# Fitting a nanobody to a BrnT family toxin

How can a binder cover oily side chains that lie right beside charged ones? It needs close nonpolar contact, yet it must leave the charges with partners or water. That is the problem at this site on a BrnT family toxin from Aphanothecaceae, and our binder is a 116-residue nanobody.

Target: MQIGYDPQKNQKNIVERGLPFDNVIFLNWEQALIRIDDRKDYGEVRYNAFAIGEDGKAYSVTFTIRGDVVWIISFRRARDKERRLYEQRS

Starting nanobody: QVQLQESGGGLVQAGGSLRLSCAASGNISSISAMGWYRQAPGKEREFVAGIRGGSTMYADSVKGRFTISRDNAKNTVYLQMNSLKPEDTAVYYCAAFHGGSLSRYWGQGTQVTVSS

In silico complex, binder last:
Amino acid sequence: MQIGYDPQKNQKNIVERGLPFDNVIFLNWEQALIRIDDRKDYGEVRYNAFAIGEDGKAYSVTFTIRGDVVWIISFRRARDKERRLYEQRS
Amino acid sequence: QVQLQESGGGLVQAGGSLRLSCAASGNISSISAMGWYRQAPGKEREFVAGIRGGSTMYADSVKGRFTISRDNAKNTVYLQMNSLKPEDTAVYYCAAFHGGSLSRYWGQGTQVTVSS
Repeated sequence: MQIGYDPQKNQKNIVERGLPFDNVIFLNWEQALIRIDDRKDYGEVRYNAFAIGEDGKAYSVTFTIRGDVVWIISFRRARDKERRLYEQRS
Repeated sequence: QVQLQESGGGLVQAGGSLRLSCAASGNISSISAMGWYRQAPGKEREFVAGIRGGSTMYADSVKGRFTISRDNAKNTVYLQMNSLKPEDTAVYYCAAFHGGSLSRYWGQGTQVTVSS
């Protein structure tokens, strides 16, 4: 998985959330629940992923695809209701 | 094709320290991240720590006691294990994350035994 991002957004996320965007590599992408983010017309297709990390914690990632690169837009801990929706997906 | 060679395991008393090393060779340009896992007898393999670039992730059970680091020039990852406890006893496996797939490469493992 090739990962890209805006370095200034990454630094802000580290300061505010303690979550480097690089850490998305440690999520279980094979089991992730991925949906198109159609909340706005962003001029590009955006995706929202819910995934469990190697640390056992739940995360939410917003990203787009640019060539072979997964471009990270946001990365945060998942909310309780998002985890419950994930647990009901099967 | 990536080969991973672990070293540094052994027997140590509780409260002691060990430093594990894992050297990567072969098609190392395909590696996007590296990490450590462990497996105690009768248990599933569990994540310990991972590193990509300068960014790290740790299992809660080892935070504050273990430190992962990487020497990119040597293609080697280290796990500094301090304040060791008997529950840290396990075979420790190095892992490399492939950039083009969800696959991992695994080392052969190194035994860490912490006596009380």

Numbering runs sequentially along each chain and follows no antibody scheme. Every structure and change in binding here is a computer prediction, with no measurement behind it.

At the outset, the nanobody's A33, M57 and F97 gather around target F26. Nearby, its R52, D60 and R104 form salt bridges with target D22, K57 and E54, respectively. Each variant makes one replacement in the parent sequence, the best design up to that point.

## 1. S55G

S55G, in CDR2, gives a much poorer predicted binder. Serine rests against target P20 and D22 and hydrogen-bonds to D22, whereas glycine only grazes them. Nanobody Y37 also loses its packing against target E54, and H98 its backbone hydrogen bond to target M1. In this parent, serine may help steady the whole pose.

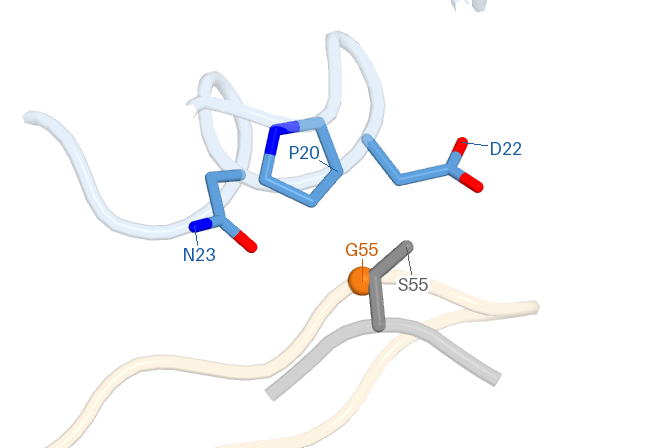
S55G beside target P20, D22 and N23, with the old side chain gray, the new one orange and target residues blue. Throughout, dashed lines are the polar contacts of just the one model drawn; the discussion ignores those that don't recur across predictions.

## 2. I51F

I51F, also in CDR2, is far inferior by the score. Isoleucine only brushes target F26, and with phenylalanine the model cannot place the nanobody reliably. Perhaps the ring disturbs the loop's own packing.

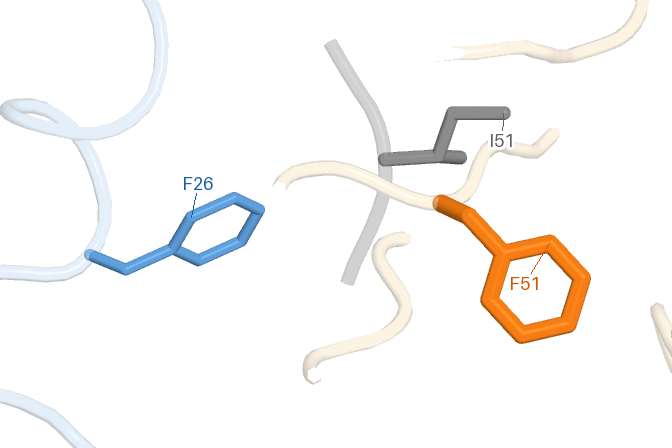
I51F near target F26.

## 3. S101M

In CDR3, S101M is predicted to be harmless, with no clear gain. Serine skims target M1, while methionine reaches the nonpolar I3, W29 and V70. Nanobody H98 loses its backbone bond to M1, so gains and losses may cancel. The parent sequence stays.

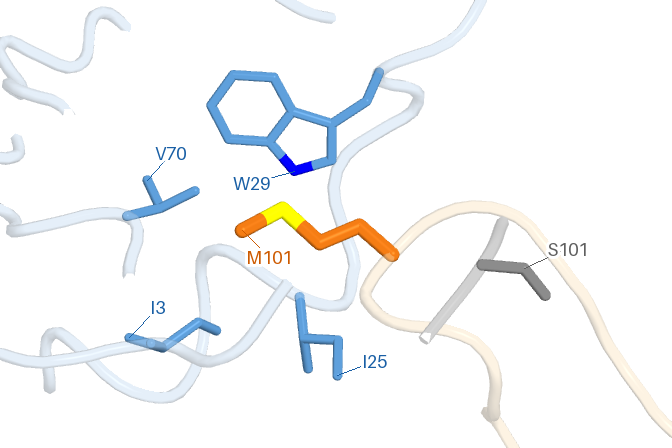
S101M with target I3, I25, W29 and V70, the old binder overlaid on the new pose.

## 4. S55Y

The model predicts S55Y to be very harmful. Serine's fit against target P20 and D22 gives way to an uncertain binding arrangement. A tyrosine ring is probably too large for this spot.

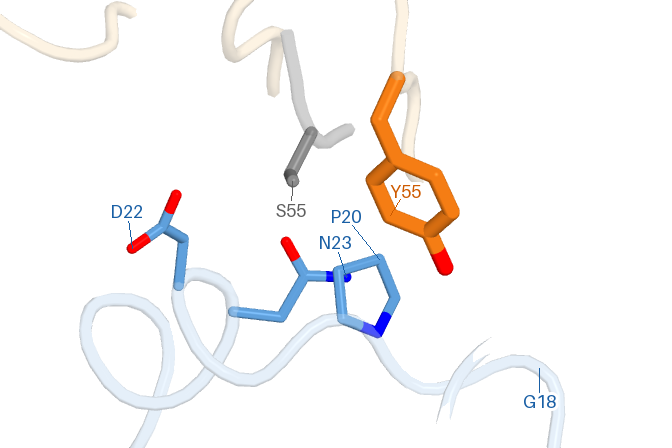
S55Y among target G18, P20, D22 and N23.

## 5. S32T

With S32T in CDR1, we get a much poorer predicted binder. Both serine and threonine make only glancing contact with target M1 and I25, so the contacts do not explain the drop.

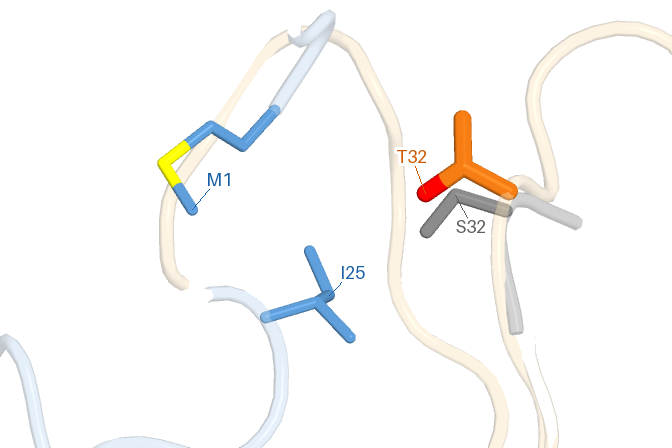
S32T near target M1 and I25.

## 6. M57V

By the score, M57V in CDR2 is greatly inferior. Methionine lies against target N23, F26 and D55, but the valine variant has no dependable docking. A short side chain that branches next to the backbone may fail to reach across this surface.

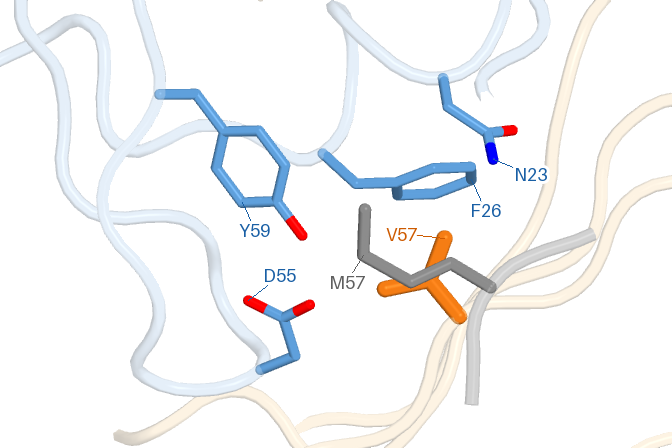
M57V with target N23, F26, D55 and Y59.

## 7. F97D

F97D, in CDR3, is predicted to be severely harmful. Phenylalanine meets the ring of target F26, and with aspartate no trustworthy complex emerges. Putting a charge there plausibly costs both the aromatic contact and the water that aspartate needs.

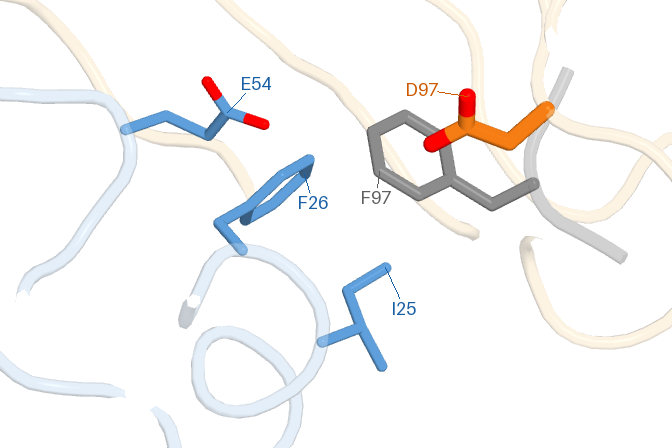
F97D with target I25, F26 and E54.

## 8. S101T

S101T makes a poorer predicted binder. Threonine, like serine, hardly meets target M1, and the contacts offer no explanation. Since methionine is tolerated here, size alone is an unlikely cause.

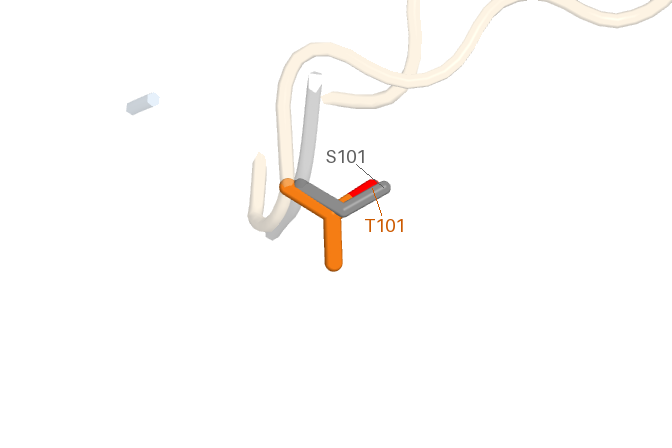
S101T, with no target residue close enough to draw.

## 9. G50F

The CDR2 replacement G50F is far inferior by the score. Glycine sits just within reach of target F26, and phenylalanine leaves the binding mode unresolved. There may simply be no room for a second ring.

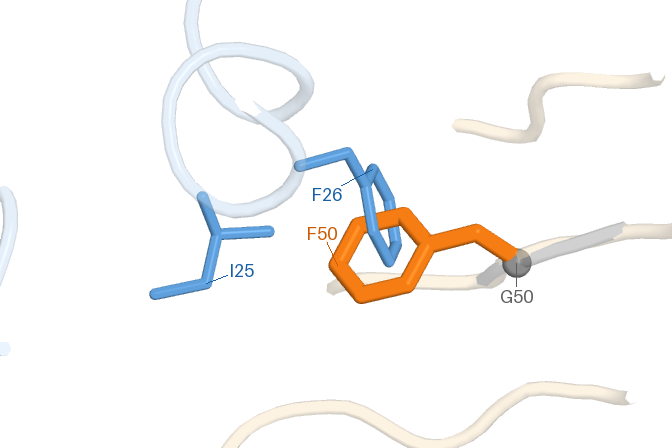
G50F near target I25 and F26, the variant overlaid on the earlier design's pose.

## 10. G100Y

In CDR3, G100Y is predicted to be strongly harmful. Glycine scarcely reaches target M1, while tyrosine presses against M1, Q2, I3 and I25. But nanobody S55 loses its packing and hydrogen bond with target D22, and H98 its backbone bond to M1. The ring seems to make its contacts by displacing others.

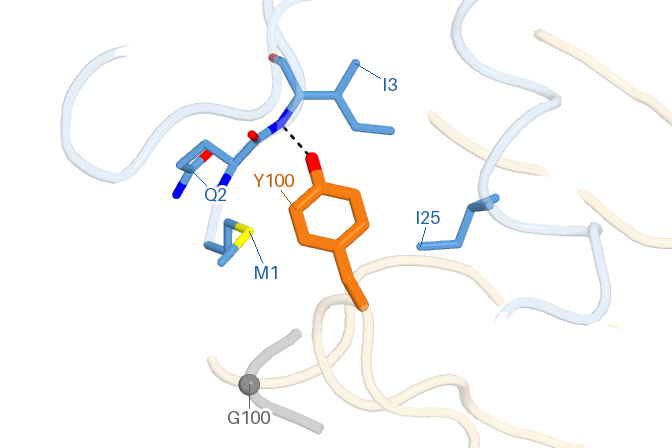
G100Y with target M1, Q2, I3 and I25, the old binder overlaid on the new pose.

## 11. G100L

G100L yields a better predicted binder. Where glycine offers almost nothing, leucine nestles against target I3, I25, W29 and V70. Nanobody H98 and G99 both give up backbone bonds to target M1, but covering this nonpolar patch apparently outweighs that. Unlike tyrosine, leucine reaches W29 and V70 and spares the contacts with D22. This variant becomes the parent sequence.

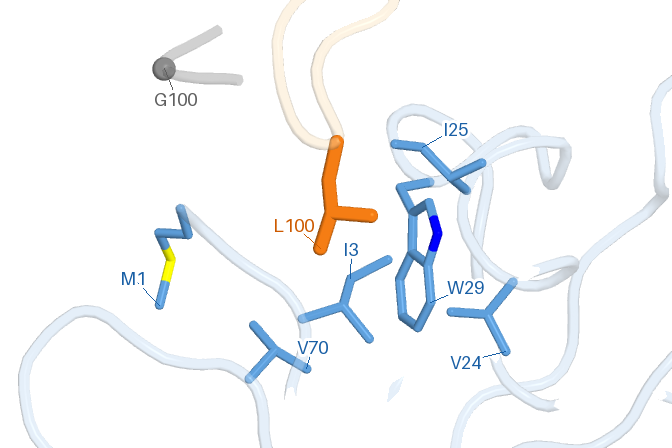
G100L with target M1, I3, V24, I25, W29 and V70, the old binder overlaid on the new pose.

## 12. M57L

M57L is neither superior nor inferior by the score, so methionine stays. Leucine keeps the contacts with target F26 and D55 and lets go of N23. Given the result with valine, sufficient nonpolar reach appears to be what matters.

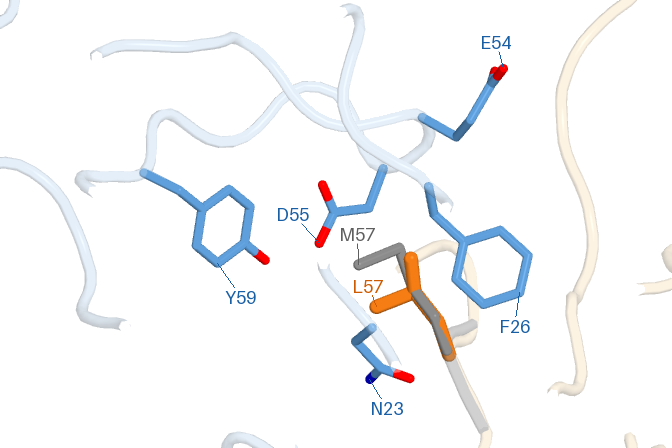
M57L with target N23, F26, E54, D55 and Y59.

## 13. S55G

S55G, now made alongside L100, is predicted to be helpful. Again the hydrogen bond to target D22 goes, and glycine only skims P20, D22, N23 and F26. This time nanobody M57 shifts from target N23 toward E54 and Y59.

Why the reversal from variant 1? The two parents differ only at position 100. Perhaps, with leucine anchoring CDR3, the serine is dispensable and its removal lets CDR2 settle differently. The parent sequence now carries both replacements.

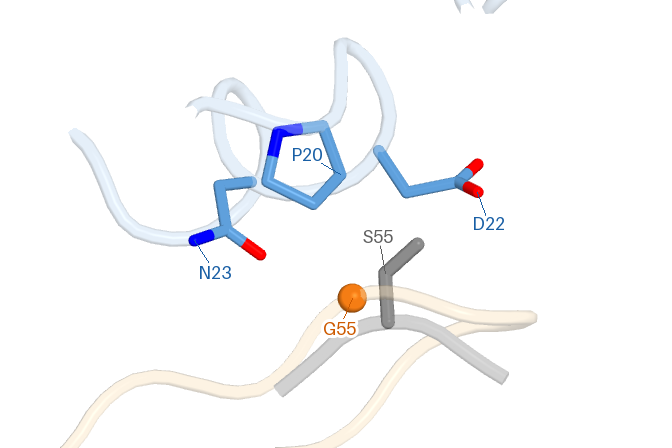
S55G beside target P20, D22 and N23.

## 14. A33K

A33K, in CDR1, produces a far poorer predicted binder. Alanine tucks against target I25 and F26, whereas the lysine variant cannot be positioned with confidence. A long, charged side chain probably suits neither the space nor its oily lining.

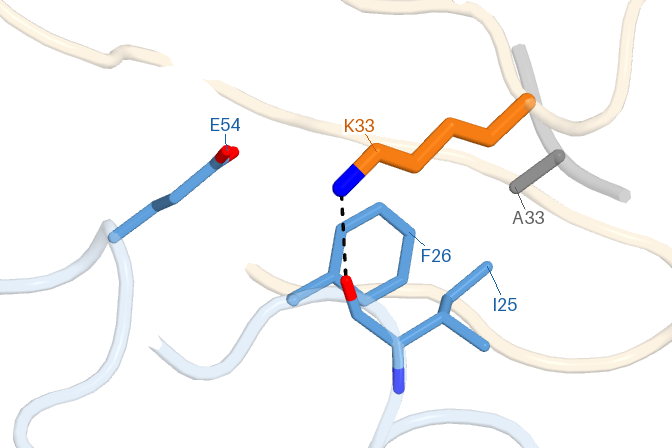
A33K with target I25, F26 and E54.

## 15. G53N

In CDR2, G53N leaves the score essentially level and is not kept. Asparagine turns glycine's faint contact with target D22 into packing and a hydrogen bond. That bond may merely replace ones that both groups make with water.

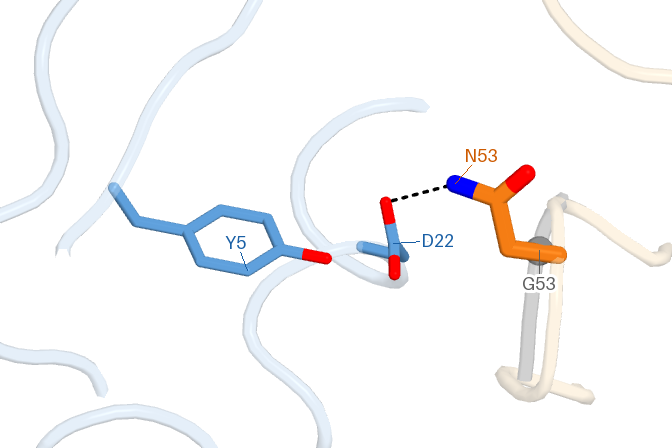
G53N near target Y5 and D22.

## 16. G54S

Next door, G54S is predicted to be harmless but no help, and the parent sequence is retained. Serine brushes target P20 and D22 as glycine does, adding only a light touch on I14. This position seems peripheral.

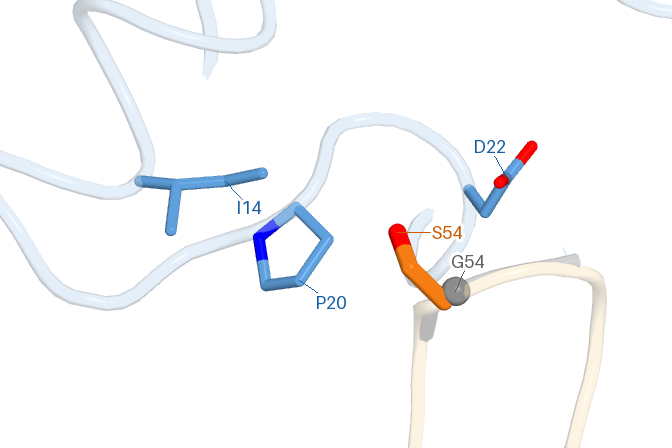
G54S near target I14, P20 and D22.

## What this target wants

The best design carries G100L and S55G. It is a much better predicted binder than the start, and its interface is modelled with confidence.

Final nanobody: QVQLQESGGGLVQAGGSLRLSCAASGNISSISAMGWYRQAPGKEREFVAGIRGGGTMYADSVKGRFTISRDNAKNTVYLQMNSLKPEDTAVYYCAAFHGLSLSRYWGQGTQVTVSS

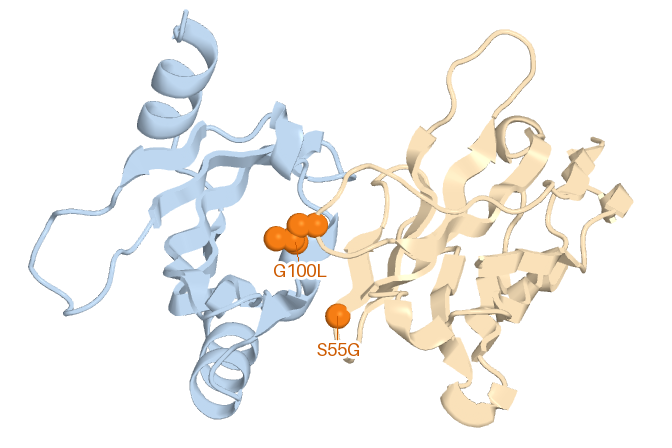
The whole final complex, with the target pale blue, the binder pale orange and side chains that differ from the start as orange spheres.

The predictions favor two nonpolar anchors. One is nanobody L100 against target I3, I25, W29 and V70. The other surrounds target F26 with a small residue at nanobody position 33, an aromatic one at 97, and methionine or leucine at 57.

Around these, the modelled interface keeps its polar partners: nanobody R52 with target D22, Y37 and R104 with target E54, D60 with target K57, and T56 with target N23 through a backbone hydrogen bond. None of these nanobody residues is replaced here, so their individual worth is untested.

The predictions disfavor charges at nanobody positions 33 and 97, aromatic rings at 50, 51, 55 and 100, valine at 57, and threonine at 32 or 101. At position 55 they favor serine while 100 is glycine, and glycine once 100 is leucine.